User: A lone tyrosine on a strand stands out in a site otherwise built from helices and loops. It belongs to an ISLre2 family transposase from Paenibacillus, possibly one domain of it, and the binder is a nanobody.

Target: MSHFTTIMPTMKELEQWIFRKMQEEFASAMKKVLEMLDQQILEQRDRERYRVKEEREASVNTVFGNIRFKRRLYHDRQSGKYVYLLDRMLQFEGRGKVSPYLEETAIVFASQGPSYRDSAKRLEQL

Starting nanobody: EVQLVESGGGVVQPGGSLRLSCVASRITSSGAAVAWYRQTPGNQRDWLATILFYDFIAYADSVKGRFTVSRDNAKNTVYLQMNSLRPEDTALYYCRDLLNDYWGQGTLVTVSS

Predicted complex (target, then binder):
């Protein structure tokens, strides 16, 4: 009675769908947190030192997927240089498209010296 | 002008505890973002702990479980509680305003065996 000729999701398909849905929600939450922190920086920075120049979008690949968020570029009147205060505060300044956590995960995976089967198995876990 | 002032350093025996304080002397916001560092002679400053807006907190692995960072916004003060101190914790300890990139002058902690 419990067996269906199935057009229903398999257990694997259900897991994949749920994982993707949760990944999307975590990415959205992370974007909101980043933009919230940037707003606090705007309000609480040394205004005599840091002058807002413009808002710029960053695109970063994280363990939650790609995240696009807006944060402000500042002119630092003391050094004469331009700086993203959010990126500096989070120790992300000068990083490319990959977050530190994702980068660390990929380095560990590569340094284990895989067999072909071992590599395929590990990639499926991401 | 913004200055950070560390205090609470001193001499303590191994296994002992100290609480360091970081007081911002400017009119800054209650939500300051602060990190603690330490430095031994001839070496660069090592990051220890960070407290950001909304009390996002992170620790270096070397101090996790032994050190605790906290904040009293009414006093504009950030604390570093250091427990189970070891001789290798002997260093000059600094707080840093991560938002504006200001440093204090440091407070010396000596853990003598």
């Amino acid at each position: 009675m419990s067996h269906f000729t199935t057009i229903m999701p398999t257990m694997k398909e259900l897991e994949q769908w749920i994982f993707r849905k949760m990944q999307e929600e975590f990415a959205s939450a992370m974007k909101k947190v980043l933009e919230m922190l940037d707003q606090q920086i705007l309000e609480q920075r040394d205004r005599e030192r840091y002058r807002v120049k413009e808002e710029r979008e960053a695109s970063v690949n994280t363990v939650f997927g790609n995240i696009r968020f807006k944060r402000r570029l500042y002119h630092d009147r003391q050094s004469g240089k331009y700086v993203y205060l959010l990126d500096r505060m989070l120790q992300f300044e000068g990083r490319g498209k990959v977050s530190p956590y994702l980068e660390e995960t990929a380095i560990v995976f590569a340094s284990q010296g895989p067999s072909y089967r071992d590599s395929a198995k590990r990639l499926e876990q991401l | 002008e913004v200055q950070l002032v560390e205090s609470g350093g001193g001499v303590v025996q191994p296994g002992g505890s100290l609480r360091l304080s970081c007081v911002a002397s400017r009119i800054t916001s209650s939500g300051a973002a602060v990190a603690w560092y330490r430095q031994t002679p001839g070496n660069q400053r090592d990051w220890l702990a960070t407290i950001l807006f909304y009390d996002f907190i992170a620790y270096a692995d070397s101090v996790k479980g032994r050190f605790t960072v906290s904040r009293d916004n009414a006093k504009n003060t950030v604390y570093l509680q250091m427990n189970s101190l070891r001789p290798e914790d002997t260093a000059l300890y600094y707080c840093r305003d991560l938002l504006n990139d200001y440093w204090g002058q440091g407070t010396l902690v000596t853990v003598s065996s």

Advisor: That tyrosine is the target's Y50, with numbering sequential along each chain rather than by an antibody scheme. All structures and binding outcomes here are computed, not measured. Each variant is compared with the template, the best design so far, and substitutions always refer to the nanobody.

User: What does G31L/Y54N/N100G do?

Advisor: It is expected to be a far weaker binder, with no reliable pose. In the template, G31 in CDR1 hydrogen bonds through its backbone to target Q44, Y54 in CDR2 lies against target M36, L37 and Q40, and N100 in CDR3 hydrogen bonds to the target's D46 backbone. All three loops change, so the blame cannot be assigned.

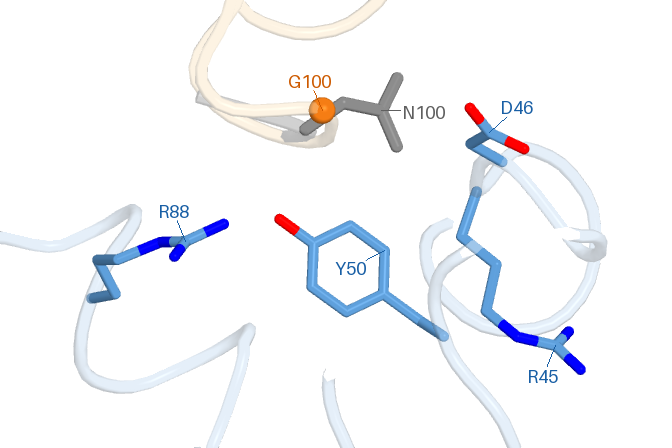
N100G overlaid on the earlier pose, with the old side chain gray, the new orange, and target R45, D46, Y50 and R88 blue. Only one of the repeated predictions is pictured each time, with dashes for its possible hydrogen bonds; the text follows the consensus of the predictions, so the two can differ.

User: And F56S/D101F?

Advisor: Predicted binding is greatly reduced, again without a dependable pose. F56 in CDR2 covers the target's hydrophobic V33 and L37, which serine could hardly do, and D101 in CDR3 rests against target R88. Either substitution, or their combination, may be responsible.

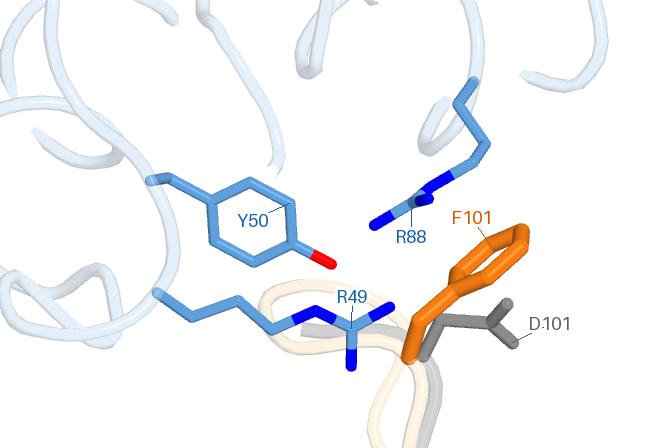
D101F overlaid on the earlier pose near target R49, Y50 and R88.

User: How about T50S/L99I?

Advisor: This ranks better and becomes the template. Nanobody position 50, in CDR2, has no stable contact either way. In CDR3, I99 keeps leucine's packing on target I41 and R45 and its backbone hydrogen bond to R88, but leaves Q44. Neighboring L98 gains target M89. Isoleucine's branching may settle the loop, though the pair does not isolate it.

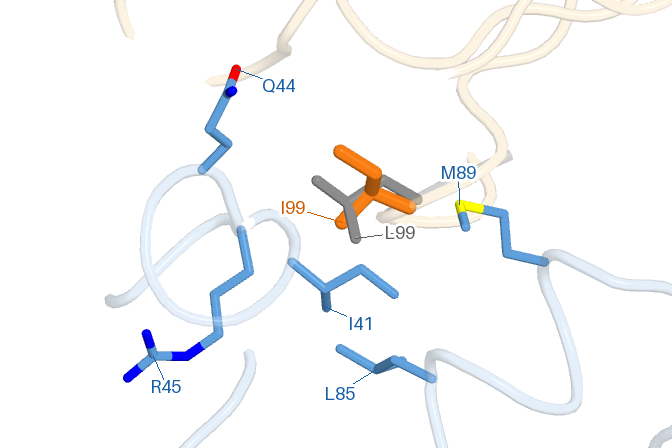
L99I among target I41, Q44, R45, L85 and M89.

User: What about S30V in CDR1?

Advisor: Predicted binding is unchanged, so the template stays. Serine only grazes target Q44 and valine makes no lasting contact, leaving little to lose.

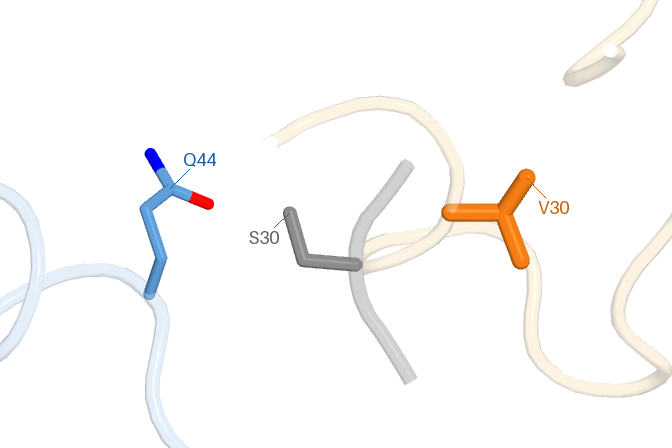
S30V and target Q44.

User: And F53M/F56K/L98M?

Advisor: It ranks about the same. In CDR2, M53 keeps target L37, Q40 and M89 but gives up I41 and Q44, while K56 leaves V33 and L37. M98 only brushes target M89 and Q91. New CDR1 packing on target Q44 and D46 may compensate. Neither phenylalanine looks indispensable.

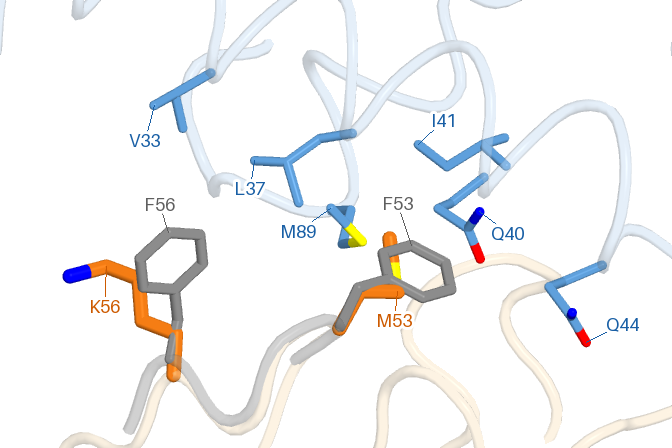
F53M and F56K with target V33, L37, Q40, I41, Q44 and M89.

User: What does S30N do?

Advisor: It is expected to make no real difference. Asparagine packs against target Q40 and hydrogen bonds to it, where serine just skims Q44. An exposed hydrogen bond may merely replace one with water.

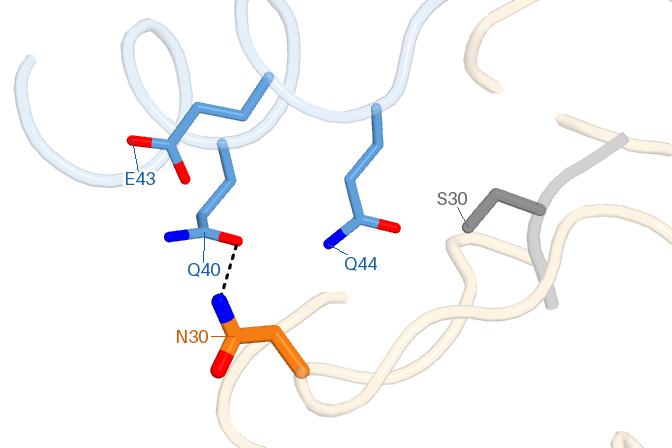
S30N near target Q40, E43 and Q44, with the old binder overlaid on the new pose.

User: How does L98D/Y102R fare?

Advisor: This CDR3 pair is expected to hurt. D98 largely loses leucine's hydrophobic contact with target M89. R102 forms a salt bridge with target D46, but tyrosine's packing on R49 is gone. The nanobody's R96 also approaches target R88, a like charge. The salt bridge apparently cannot offset all this.

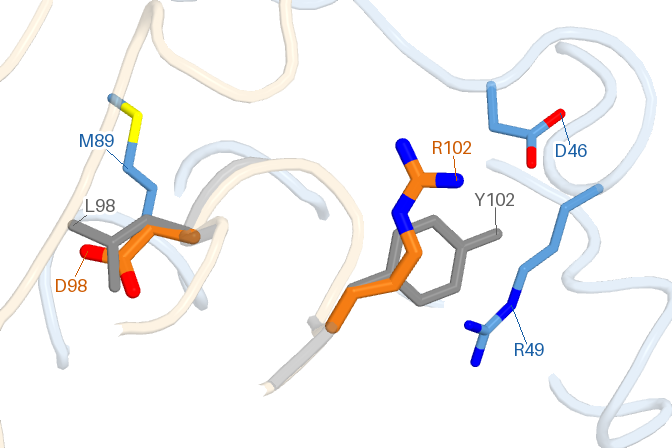
Y102R and L98D with target D46, R49 and M89.

User: And S30D?

Advisor: The ranking hardly moves. Aspartate, like serine, only skirts target Q44, and new packing of the nanobody's R26 on target D46 brings no evident benefit. Position 30 seems permissive on this template.

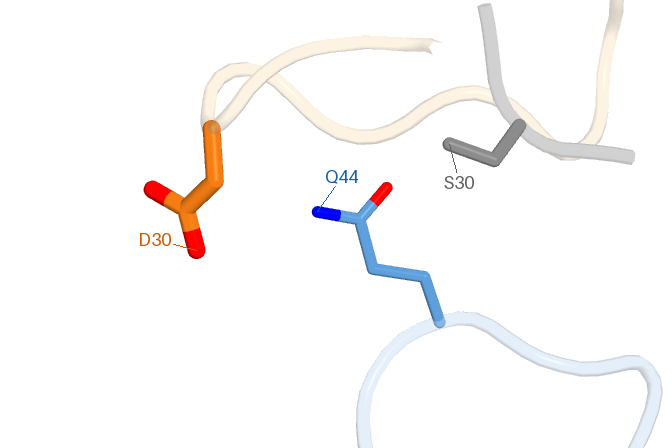
S30D near target Q44, with the old binder overlaid on the new pose.

User: What about I99P?

Advisor: Predicted binding is essentially unchanged. Proline keeps target I41 and the backbone hydrogen bond to R88, but loses R45. The nanobody's A33 and framework W47 gain target M89 and Q91 respectively, while D101 loses its salt bridge to R88. A compact nonpolar residue appears adequate here.

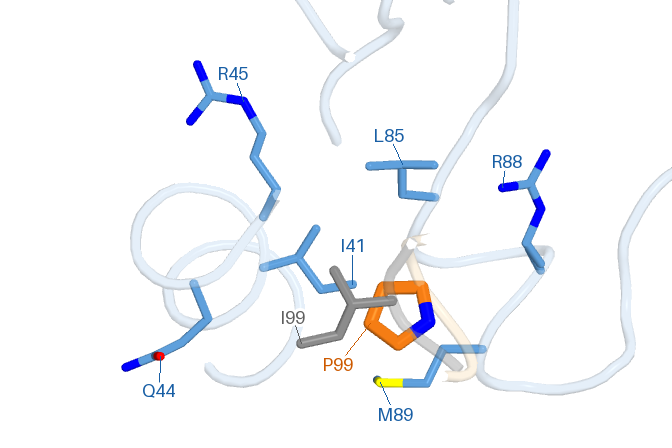
I99P among target I41, Q44, R45, L85, R88 and M89.

User: And N100H?

Advisor: It ranks level with the template. Histidine preserves asparagine's packing on target R45, D46 and Y50 and its hydrogen bond to the D46 backbone, which may explain the tolerance. The backbone hydrogen bond to Y50 goes, as do the nanobody's D101 salt bridge and Y102 contacts, without apparent cost.

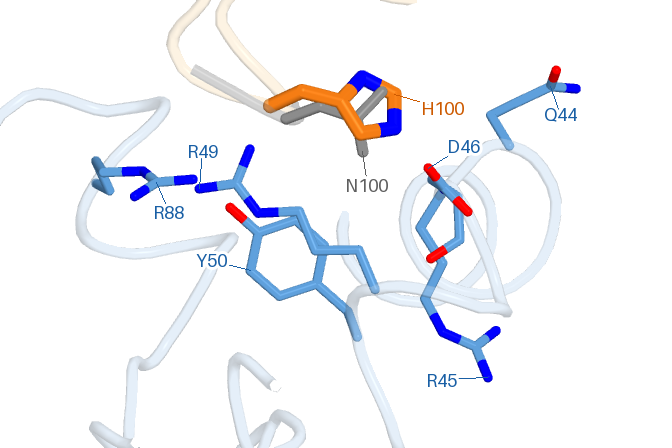
N100H with target Q44, R45, D46, R49, Y50 and R88.

User: What does Y102H do?

Advisor: This variant is expected to be a weaker binder. Tyrosine hydrogen bonds to target D46 and lies against R49, whereas histidine hardly reaches R49. The nanobody's N100 also loses its packing on target Y50. Tyrosine's length and hydroxyl probably matter, although N100H sheds the same Y102 contacts harmlessly, so they are not the whole explanation.

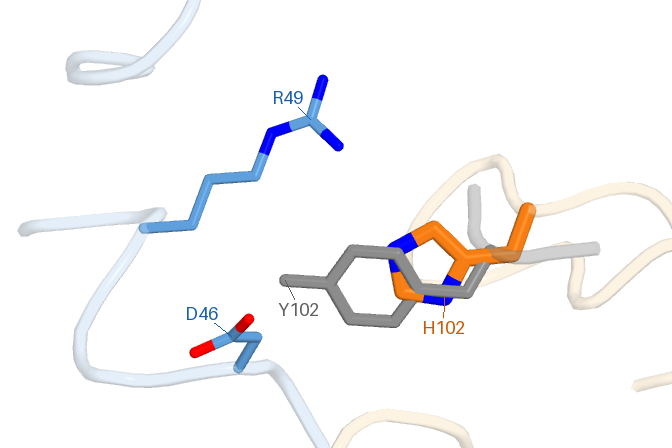
Y102H beside target D46 and R49.

User: How about D101Y?

Advisor: It is expected neither to help nor to hurt. Tyrosine still packs on target R88, trading the salt bridge for a hydrogen bond to its backbone. The nanobody's L98 leaves target M89, and N100 loses a hydrogen bond to R49. A negative charge seems optional here.

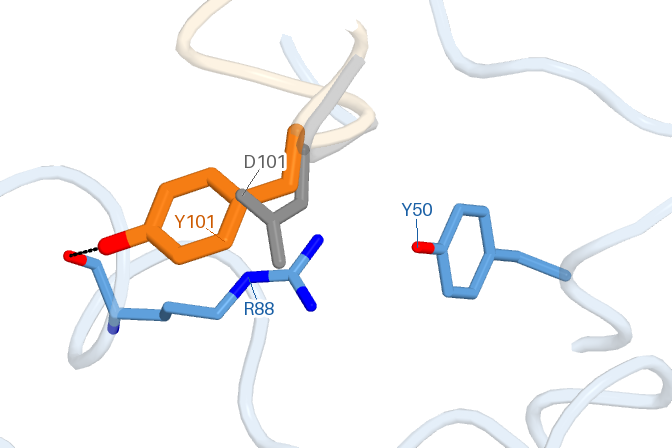
D101Y near target Y50 and R88.

User: And F53P?

Advisor: Predicted binding is improved, and this becomes the template. Proline keeps target L37 and Q40 but relinquishes I41, Q44 and M89. The nanobody's A33 replaces L98 against target M89, and the D101 salt bridge disappears. The contacts do not explain the gain, but proline may stiffen CDR2 in a useful shape.

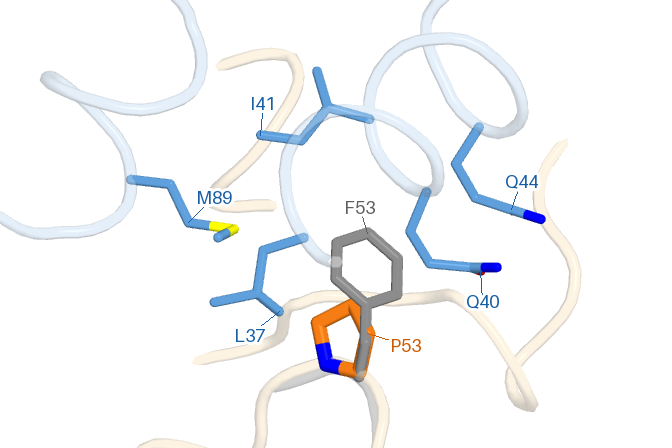
F53P facing target L37, Q40, I41, Q44 and M89.

User: What about G31S/P53F/Y102L?

Advisor: That ranks far worse. F53 recovers its broad footprint, S31 loses glycine's faint touch on target Q40 and Q44, and L102 loses the hydrogen bond to target D46 and most contact with R49. New CDR1 contacts with Q44 do not rescue it. Undoing the proline and removing the tyrosine plausibly both contribute, given the single substitutions at those positions.

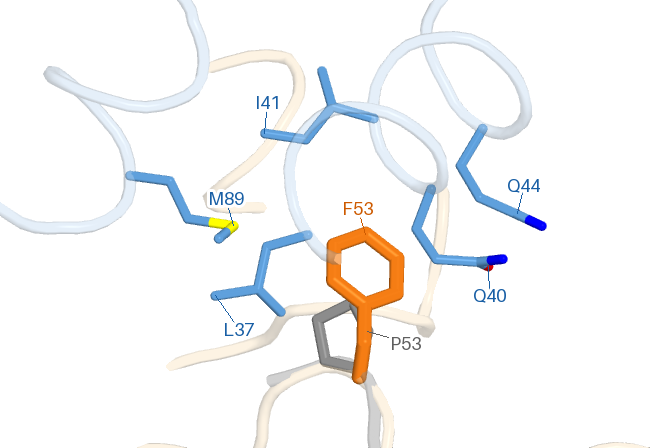
P53F facing target L37, Q40, I41, Q44 and M89.

User: And G31L/F56I/I57T?

Advisor: It is expected to be a stronger binder and takes over as the template. L31 and T57, in CDR1 and CDR2, hold no stable contacts, and I56 only grazes target V33, which phenylalanine packs against. However, the pose shifts: the nanobody's T28 meets target D46, and S30 packs against and hydrogen bonds to Q44. The benefit looks indirect, and no single substitution can be credited.

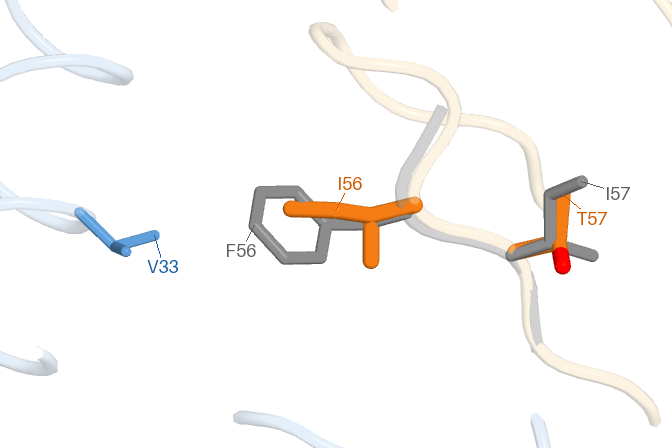
F56I and I57T with target V33, the old binder overlaid on the new pose.

User: What does I99K do?

Advisor: It is expected to hurt badly, and no trustworthy pose emerges. Isoleucine nestles against target I41, Q44 and R45. Lysine would put a positive charge beside hydrophobic I41 and near R45 and R88, probably a mismatch on both grounds.

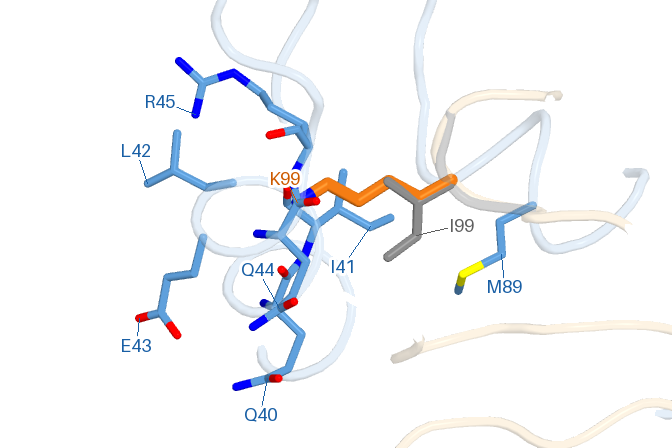
I99K overlaid on the earlier pose near target Q40, I41, Q44, R45 and M89.

User: How about V34M/Y54G/N100G?

Advisor: Predicted binding is sharply reduced, and the pose is uncertain. V34 in CDR1 has no regular target contact. The glycines remove Y54's ring from target M36, L37 and Q40, and N100's side chain from R45, D46 and Y50. This echoes G31L/Y54N/N100G, but neither variant separates positions 54 and 100.

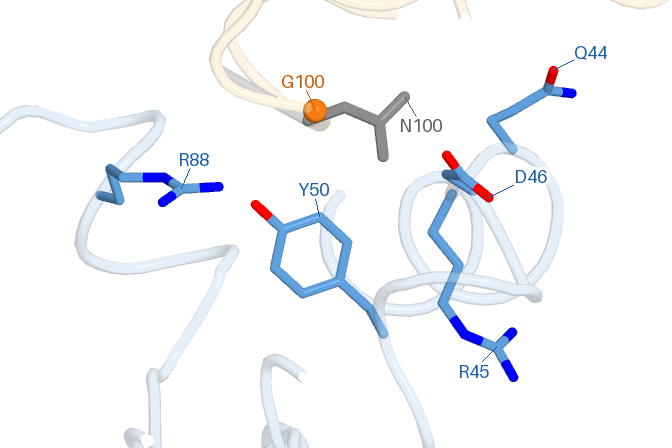
N100G with target Q44, R45, D46, Y50 and R88.

User: And Y59K?

Advisor: It ranks much the same, so the template stays. Neither residue at this CDR2 position holds a contact with the target, which probably explains the indifference.

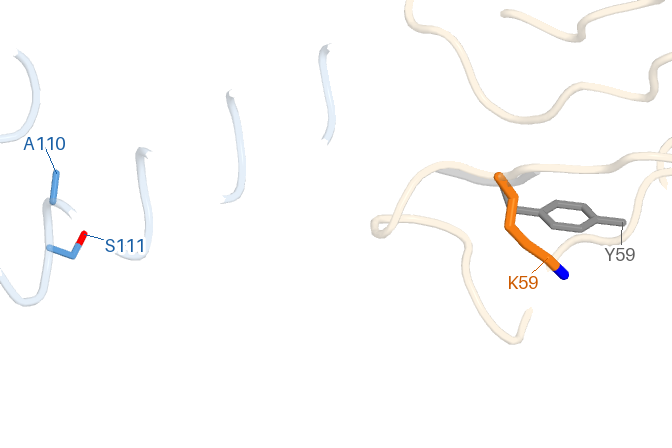
Y59K with target A110 and S111.

User: What about I99L?

Advisor: Returning to leucine ranks worse. It touches the same target residues, I41, Q44 and R45, and keeps the backbone hydrogen bond to R88, but the nanobody's S30 loses its hold on Q44. Side-chain shape may influence how the whole nanobody sits, supporting a role for L99I in the earlier gain.

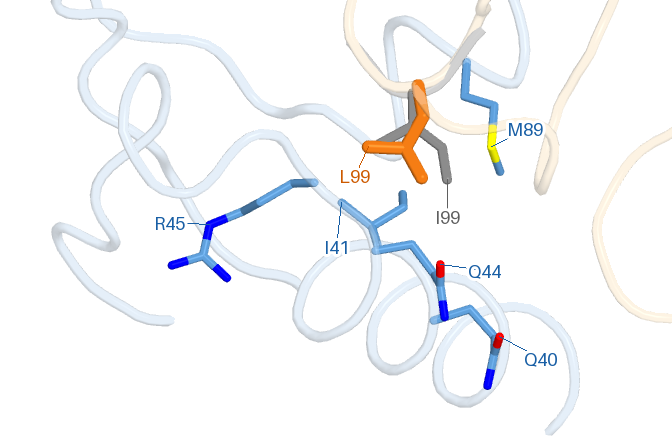
I99L among target Q40, I41, Q44, R45 and M89.

User: Which design comes out best overall?

Advisor: The one carrying G31L/T50S/F53P/F56I/I57T/L99I, which is expected to be a far stronger binder than the start and has a confidently modelled interface.

Its sequence: EVQLVESGGGVVQPGGSLRLSCVASRITSSLAAVAWYRQTPGNQRDWLASILPYDITAYADSVKGRFTVSRDNAKNTVYLQMNSLRPEDTALYYCRDLINDYWGQGTLVTVSS

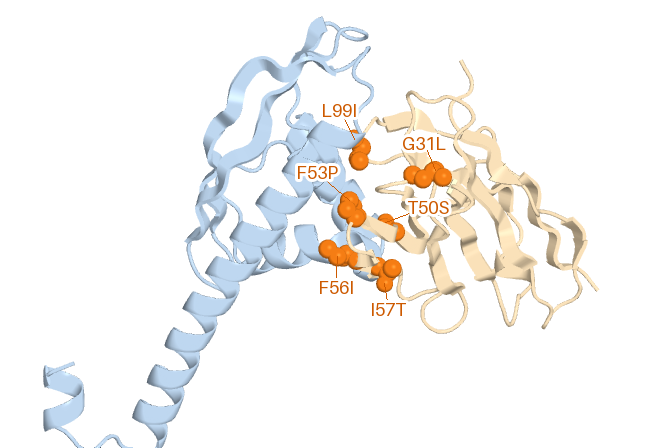
The final complex, with the target pale blue, the nanobody pale orange, and side chains that differ from the start as orange spheres.

User: So what does this target want from a binder?

Advisor: The predictions favor a CDR3 that combines nonpolar packing with backbone hydrogen bonds. Position 99 suits a compact nonpolar residue against target I41, with isoleucine preferred to leucine and proline tolerated. Position 100 takes asparagine or histidine, able to hydrogen bond to the target's D46 backbone beside Y50. Position 102 favors tyrosine, spanning target D46 and R49, while 101 accepts aspartate or tyrosine against R88.

In CDR2, they favor proline at 53 against target L37 and Q40, with Y54 covering M36, L37 and Q40. The nanobody's A33 and L52 meet target M89, and S30 and A32 meet Q44, though their individual value in this pose is untested.

They argue against lysine at 99, histidine at 102, and stripping down positions 54 and 100 together. Extra contacts alone are a poor guide, since neither a new hydrogen bond nor a new salt bridge guarantees better predicted binding.